# A nanobody against a pathogenicity locus protein

The target was a small protein, or possibly one domain of a larger one, annotated as "pathogenicity locus" and found in bacteria of the Terrabacteria group. The site was a largely helical surface, acidic on one side and basic on the other, with hydrophobic residues between.

Target sequence: MKSDLQVIPGIGKNMAQHLINAGYPTVESLKKQDPEEIYLKDCVNMGEKVDRCALYVYRLAVHYANHDGVLPQDKQNWWDWKDN

Starting nanobody (VHH) sequence: QVKLEESGGGLVQAGGSLRLSCAASGRTSSIYMSGWFRQTPGKERELVAAILRSSNIGHYADSVKGRFTISRDNAKSTVYLQMNSLKPEDTAVYYCAAGEELMDFEYWGPGTQVTVSS

A model of the two together, with the target as the first chain:
């Protein structure tokens, strides 16, 4: 079956492939994960610093996975997941 | 300031092992992450392994995965790279690097040469 990662807001085909390559092929696989570890793995896989917007998307994605697809009312978009 | 210094490089036959060490001194509590880069002449530095200071999880480039292991000893302010099953293509200058923020490597060691003979 194809990955269900693209159900997550902000995750398109390219970012879904980054997550699959990092060892996170499904929404389930993101549960209880640390978004900074995911981002670091993505960067190491790419051999360079990935745009920090990806980190914000991964913060959203992990929350999404941990909460059955429910996001906070004030954090519906990936840019709401910046470092303070 | 943080100062980094590598040790453990040298000449080794293909299939052999080396362990690199990176000792940090100065304000080492400010370090958030560490990594190992390598560079061959005429090519850009390549990130081969990275680890967060607070984590036991190493992350590796595909070219070294399963052969290299990054680890840390926070009490000694030292980061290690265990390199097993070395290949001639692993020949490079290896640089220890560290940063105070995620993926911002601001401190660098002078590098140590690793040469793998066939």
């Amino acid at each position: 079956m194809k990955s269900d990662l693209q159900v997550i807001p902000g995750i398109g085909k390219n970012m879904a492939q980054h997550l699959i390559n990092a060892g996170y092929p499904t929404v389930e696989s993101l549960k209880k994960q640390d978004p900074e570890e995911i981002y670091l793995k993505d960067c190491v896989n790419m051999g360079e610093k990935v745009d920090r917007c990806a980190l914000y998307v991964y913060r959203l994605a992990v929350h999404y996975a941990n909460h059955d697809g429910v996001l906070p009312q004030d954090k519906q978009n990936w840019w709401d997941w910046k470092d303070n | 300031q943080v100062k980094l210094e590598e040790s453990g490089g040298g000449l080794v036959q293909a299939g052999g092992s080396l362990r690199l060490s990176c000792a940090a001194s100065g304000r080492t509590s400010s370090i958030y992450m560490s990594g190992w880069f390598r560079q061959t002449p005429g090519k850009e530095r390549e990130l081969v392994a990275a680890i967060l200071r607070s984590s036991n999880i190493g992350h590796y480039a595909d070219s070294v995965k399963g052969r290299f292991t990054i680890s840390r000893d926070n009490a000694k302010s030292t980061v290690y790279l265990q390199m097993n099953s070395l290949k001639p293509e692993d020949t490079a200058v290896y640089y220890c690097a560290a940063g105070e923020e995620l993926m911002d490597f601001e401190y660098w060691g002078p590098g140590t040469q690793v040469t793998v003979s066939s």

Numbering runs sequentially along each chain and follows no antibody scheme. Every structure and effect on binding here was computed, so each is a plausible estimate rather than a measurement. Each round mutated the template, meaning the best design up to that point.

## CDR2 and CDR3 along the target helix

Round 1 introduced Ile57→Thr, which appeared to impair predicted binding. The binder's Ile57, in CDR2, had rested against target Glu37, whereas the shorter, more polar threonine only grazed it. A new backbone hydrogen bond from binder Tyr60 to target Lys41 evidently did not compensate.

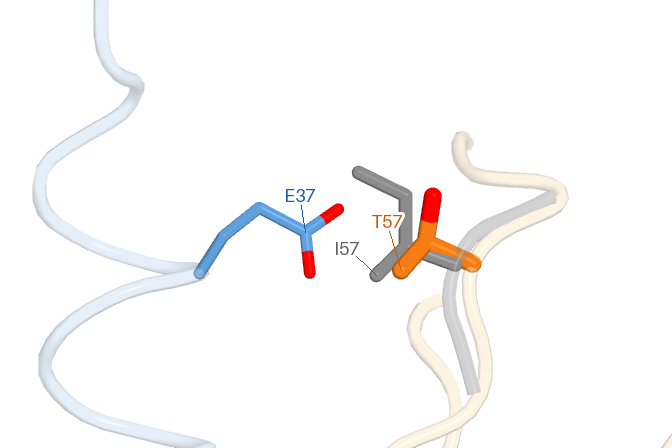
Ile57→Thr beside target Glu37, with the old side chain gray, the new one orange and target residues blue. Dashes in these pictures mark polar contacts in a single prediction; a bond that most other predictions lack is treated as absent in the text.

In round 2, the Leu52→Trp variant was predicted to engage the target far less strongly than the template. This CDR2 leucine had nestled against target Glu37 and Leu40. With tryptophan, no reliable complex emerged, perhaps because its rigid rings could not fit there.

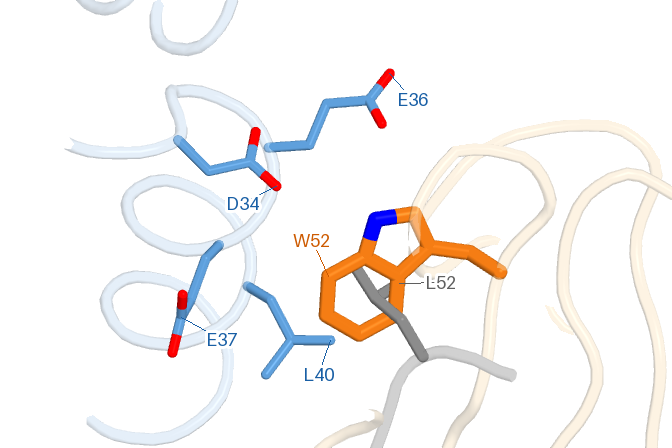
Leu52→Trp with target Asp34, Glu36, Glu37 and Leu40.

With Leu102→Pro/Asp104→Asn in round 3, the modelled grip loosened greatly, and the binder's placement became uncertain. In CDR3, Leu102 had touched target Glu36, Tyr39 and Leu55 and hydrogen-bonded through its backbone to Arg52, while Asp104 formed a salt bridge with target Lys49. Proline constrains the backbone and asparagine removes the charge, so either could have been responsible.

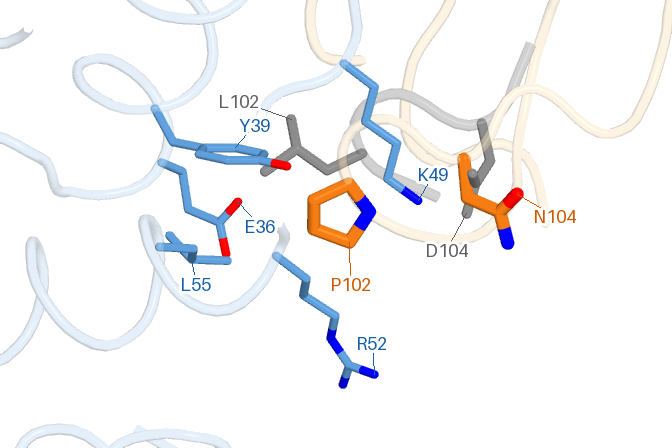
Leu102→Pro/Asp104→Asn with target Glu36, Tyr39, Lys49, Arg52 and Leu55.

His59→Tyr, in round 4, appeared to weaken predicted binding severely. The CDR2 histidine had hydrogen-bonded to target Glu37 and lain along Leu40, Lys41 and Val44. Tyrosine kept most of this but lost Val44, and binder Leu52, Ser55 and Ile57 all lost hold of Glu37. The longer side chain probably displaced the loop.

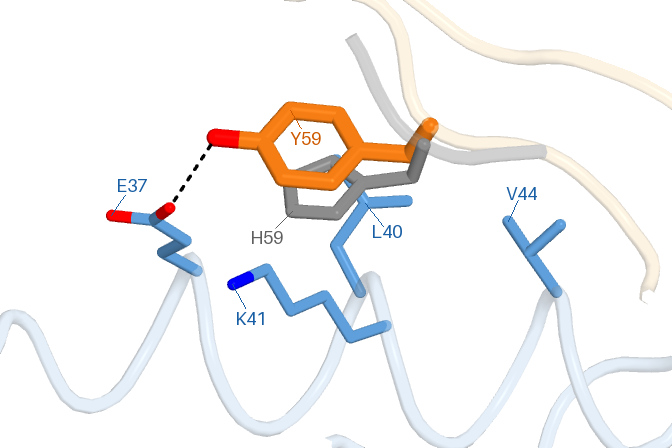
His59→Tyr with target Glu37, Leu40, Lys41 and Val44.

Round 5's His59→Trp variant was also expected to engage the target much less strongly than the template. No dependable binding arrangement replaced the histidine's contacts. Together with round 4, this suggested little room for a larger ring.

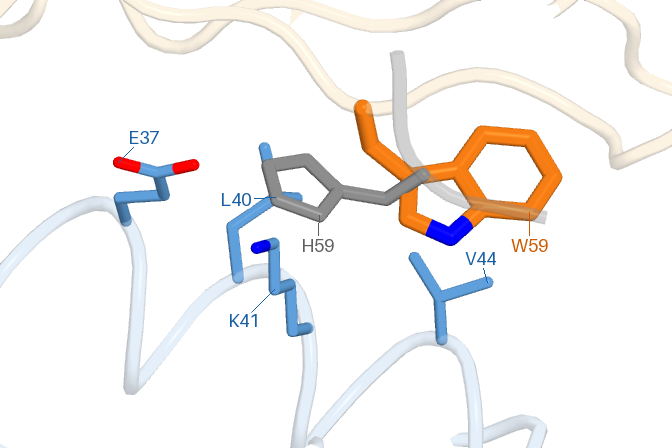
His59→Trp with target Glu37, Leu40, Lys41 and Val44.

In round 6, Leu52→Glu/Ile57→Ala sharply loosened the predicted grip, leaving no trustworthy complex. Both original side chains had leaned on target Glu37. Glutamate would bring a like charge to that acidic patch and alanine would offer less surface, but their effects were not separated.

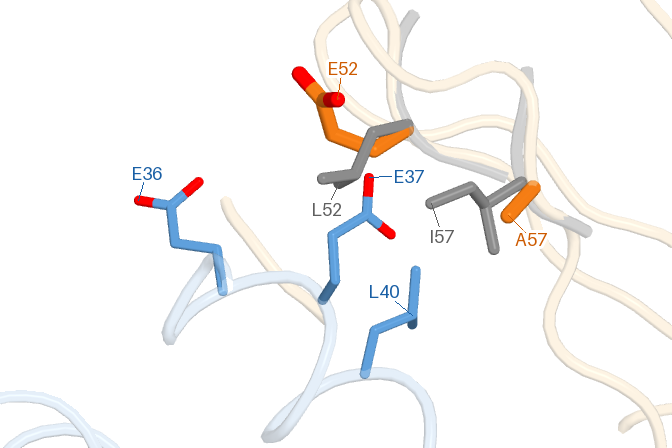
Leu52→Glu/Ile57→Ala laid onto the template's pose, with target Glu36, Glu37 and Leu40.

Round 7 brought Leu52→Tyr, which appeared to impair modelled binding heavily. Tyrosine hydrogen-bonded to target Asp34 and the Glu37 backbone and touched Glu36 and Leu40, while binder Arg53 gained a salt bridge to Glu36. However, binder Ala50 lost target Leu40, and Ser55 and Ile57 lost Glu37. The new polar bonds seemingly came at the expense of the loop's overall fit.

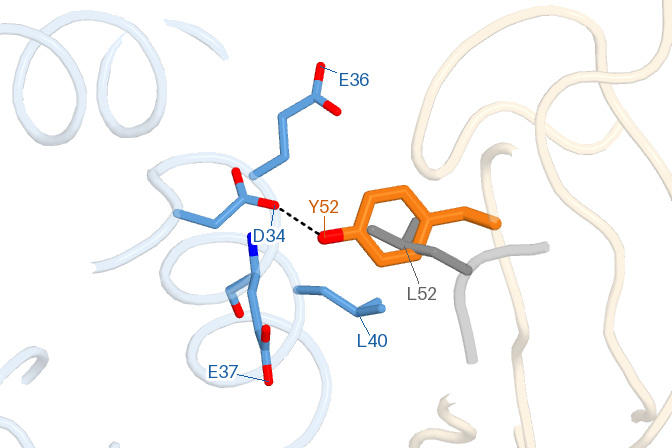
Leu52→Tyr with target Asp34, Glu36, Glu37 and Leu40.

## CDR1 and CDR3 near target Glu36 and Leu40

In round 8, the Met33→Trp/Glu106→Asp variant was predicted to engage the target more strongly than the template, and it took over that role. In CDR1, Met33 had pressed against target Leu40, which tryptophan merely brushed. Position 106 in CDR3 had no lasting contact either way. The gains lay at framework Leu47, which now met target Cys43 and Gly47 and formed a backbone-to-backbone hydrogen bond with the latter. The binder may have settled differently, though neither mutation could be credited alone.

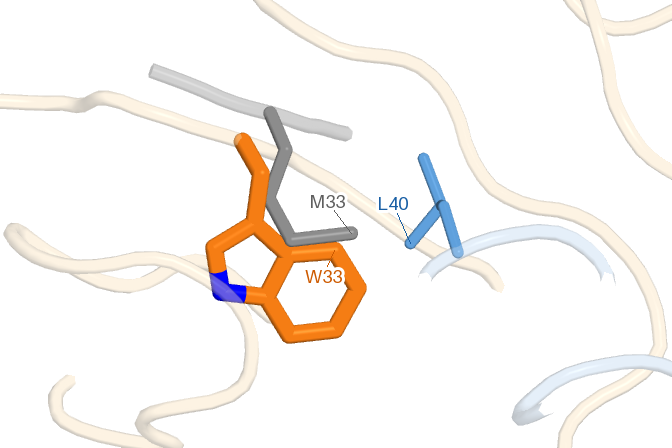
Met33→Trp beside target Leu40.

With Leu102→Ala in round 9, the computed grip slackened greatly. Alanine kept the backbone hydrogen bond to target Arg52 but gave up leucine's contacts with Glu36 and Tyr39. Binder Leu52 reached Glu36, yet Leu47 lost its bond to target Gly47 and Phe105 left target Lys49. In this template, trimming the side chain apparently unsettled distant contacts too.

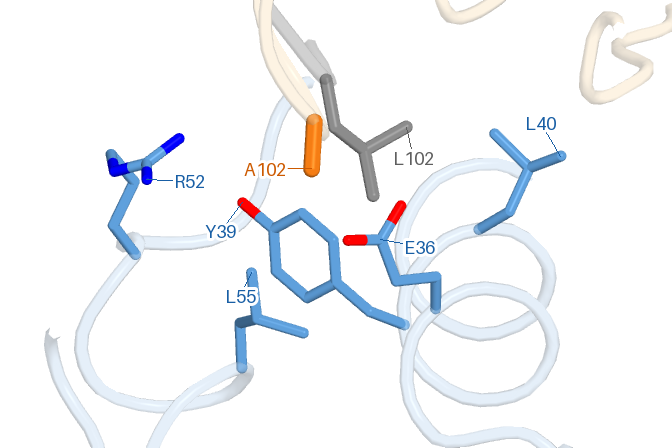
Leu102→Ala with target Glu36, Tyr39, Leu40, Arg52 and Leu55.

Tyr32→Asn, in round 10, appeared to reduce predicted binding. The CDR1 tyrosine had lain against target Glu36 and hydrogen-bonded to it, whereas asparagine, probably too short, made no stable contact. Binder Leu52 gained Glu36, but Leu47 lost target Cys43 and its bond to Gly47, and Met103 lost a backbone hydrogen bond to target Lys49.

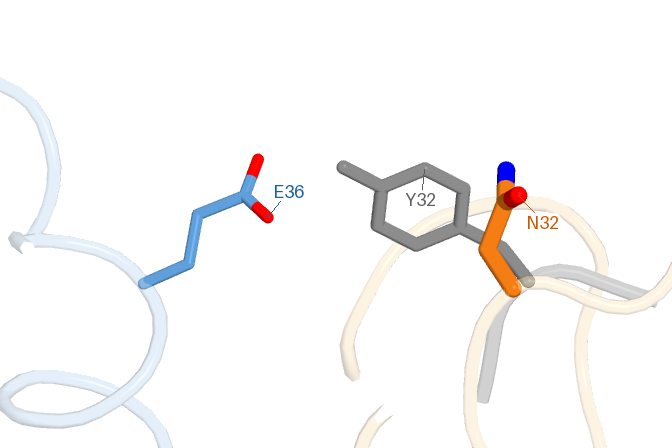
Tyr32→Asn beside target Glu36.

Round 11's Tyr32→His/Leu102→Ala variant engaged the target more strongly in the prediction and became the template. Histidine preserved tyrosine's interactions with target Glu36, while alanine kept the Arg52 bond and this time touched Tyr39. Binder Glu101 gained a salt bridge to Arg52 and Leu52 reached Glu36, although Met103 left target Leu40. Since round 9 differed only at position 32, histidine made the difference alongside Ala102, perhaps because its smaller ring let the loops sit closer. It was never tested with Leu102.

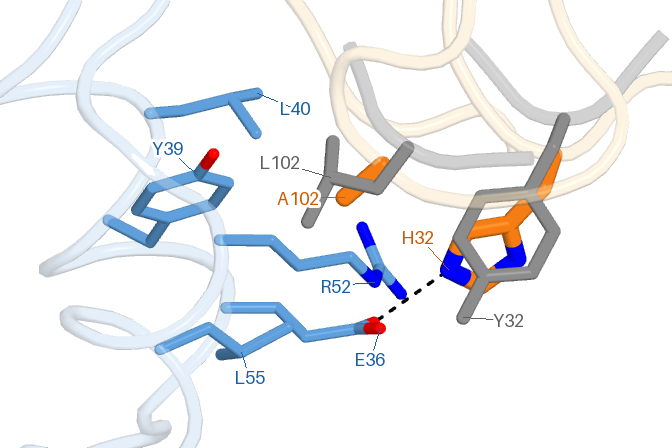
Tyr32→His/Leu102→Ala with target Glu36, Tyr39, Leu40, Arg52 and Leu55.

## CDR2 around target Glu37

In round 12, Leu52→Thr/Ile57→Tyr loosened the expected grip drastically, and the complex could not be placed with confidence. Leu52 had by now spanned target Glu36, Glu37 and Leu40, with Ile57 flanking Glu37. Shrinking one and enlarging the other could each have spoiled that fit.

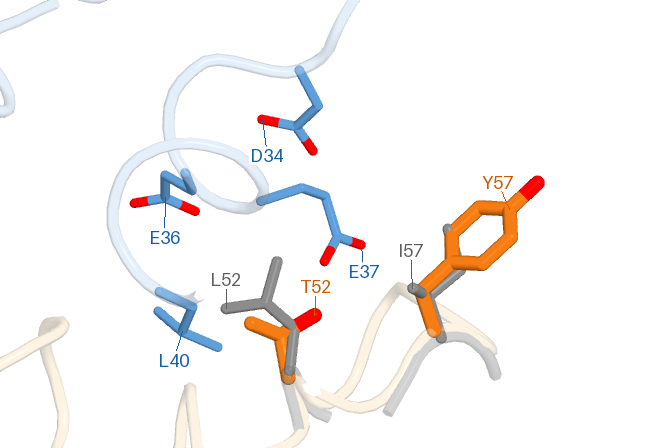
Leu52→Thr/Ile57→Tyr laid onto the template's pose, with target Asp34, Glu36, Glu37 and Leu40.

Leu52→Val/Phe105→Trp, in round 13, appeared to impair predicted binding greatly, again without a credible complex. Valine is hydrophobic but lacks leucine's reach, and tryptophan added bulk where CDR3's Phe105 had lain against target Lys49. Their shares of the loss remained unknown.

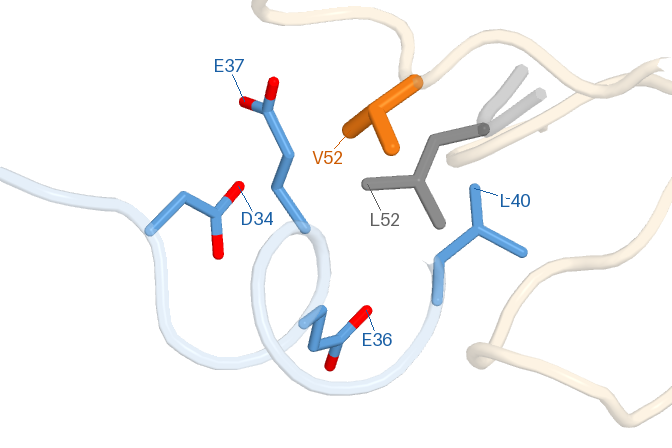
Leu52→Val with target Asp34, Glu36, Glu37 and Leu40.

Round 14's Ser55→Asp variant was computed to engage the target far more weakly than the template, with no well-defined placement. The CDR2 serine had hydrogen-bonded to target Glu37. Aspartate normally cannot donate such a bond, and its negative charge would probably repel the glutamate.

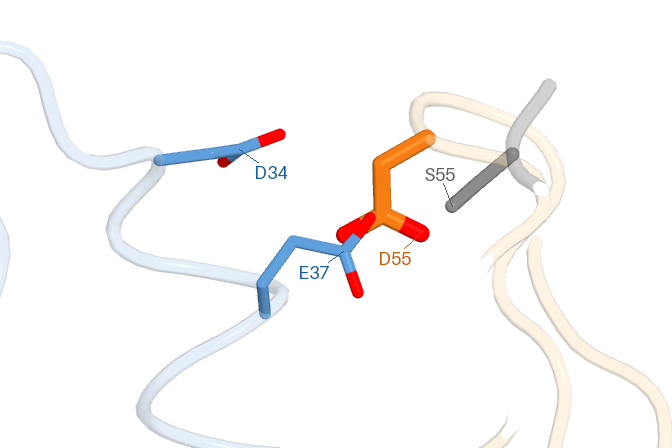
Ser55→Asp laid onto the template's pose, with target Asp34 and Glu37.

## The basic patch and target Glu36

With Asp104→Glu in round 15, the predicted grip tightened, and this variant became the template. Aspartate had paired with target Lys49, whereas glutamate bridged both Lys49 and Arg52. Its extra methylene probably supplied the reach, outweighing the loss of binder Met103's backbone hydrogen bond to Lys49.

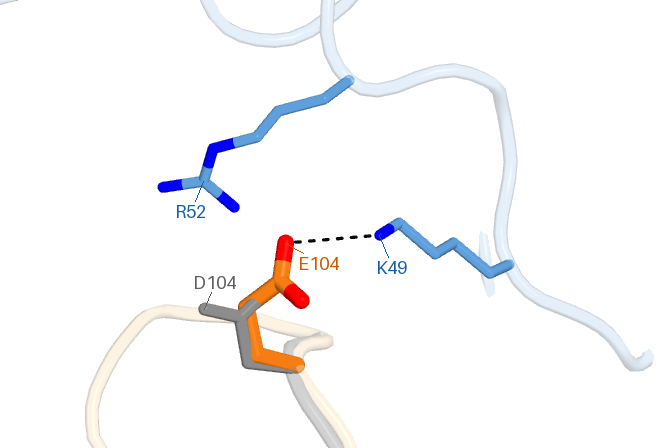
Asp104→Glu with target Lys49 and Arg52.

His32→Tyr/Gly99→Ala, in round 16, appeared to weaken modelled binding greatly. Tyrosine retained the interactions with target Glu36, and position 99 in CDR3 made no persistent contact before or after. Binder Trp33 gained target Leu40 and Lys49, and Leu47 gained Glu48. However, the Glu101–Arg52 and Glu104–Lys49 salt bridges from binder to target broke, and Met103 left target Cys43. Either mutation might have shifted CDR3.

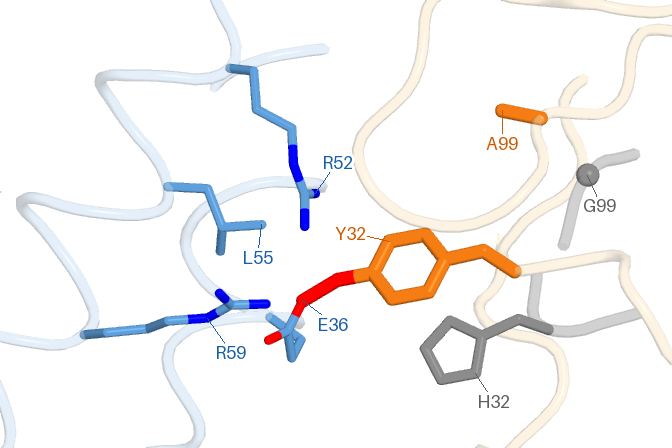
His32→Tyr/Gly99→Ala with target Glu36, Arg52, Leu55 and Arg59.

In round 17, the His32→Tyr/Ile57→Thr variant was predicted to engage the target less strongly than the template. Tyrosine again held target Glu36, and binder Ala102 picked up contact with target Tyr39, but threonine scarcely reached Glu37. This echoed round 1, although tyrosine may also have contributed.

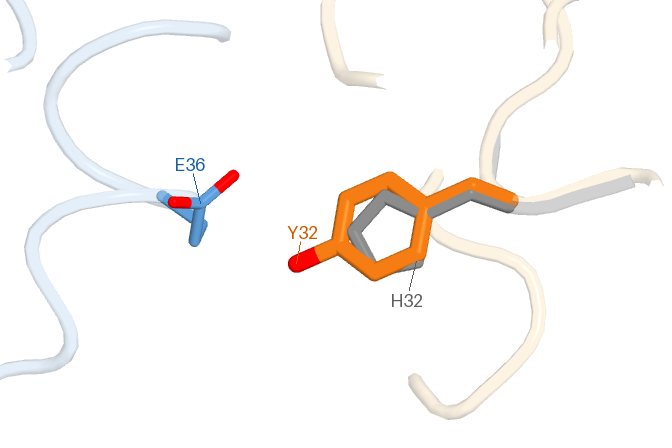
His32→Tyr beside target Glu36.

## The whole interface

The best design came from round 15 and carried Tyr32→His/Met33→Trp/Leu102→Ala/Asp104→Glu/Glu106→Asp. It was predicted to bind far better than the starting nanobody, with a confidently modelled interface.

Its sequence: QVKLEESGGGLVQAGGSLRLSCAASGRTSSIHWSGWFRQTPGKERELVAAILRSSNIGHYADSVKGRFTISRDNAKSTVYLQMNSLKPEDTAVYYCAAGEEAMEFDYWGPGTQVTVSS

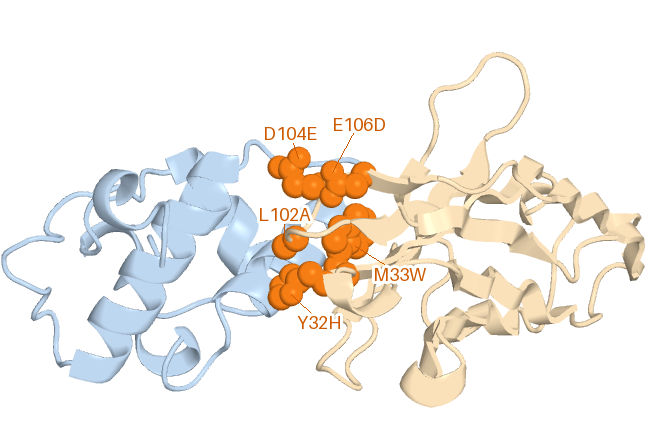
The final complex, with the target pale blue, the binder pale orange and side chains that differ from the start as orange spheres.

Around target Glu37 and Leu40, the predictions favored the original CDR2: hydrophobic Leu52 and Ile57, with Ser55 and compact His59 as hydrogen-bond partners. They disfavored larger rings at 52 or 59, threonine at 57 and negative charge at 55. Every variant that replaced Leu52 fared far worse.

At target Glu36, they favored a hydrogen-bonding ring at binder position 32 over asparagine. Alanine at 102 was favored only in company with His32, and the variants carrying Pro102 or Ala99 fared poorly, though neither change was tested alone.

At target Lys49 and Arg52, the predictions favored long acidic side chains, Glu101 and Glu104, alongside hydrophobic Met103 and Phe105. Framework Leu47 completed the interface against target Cys43, Val44 and Gly47, a fit that grew more extensive when Trp33 and Asp106 arrived together.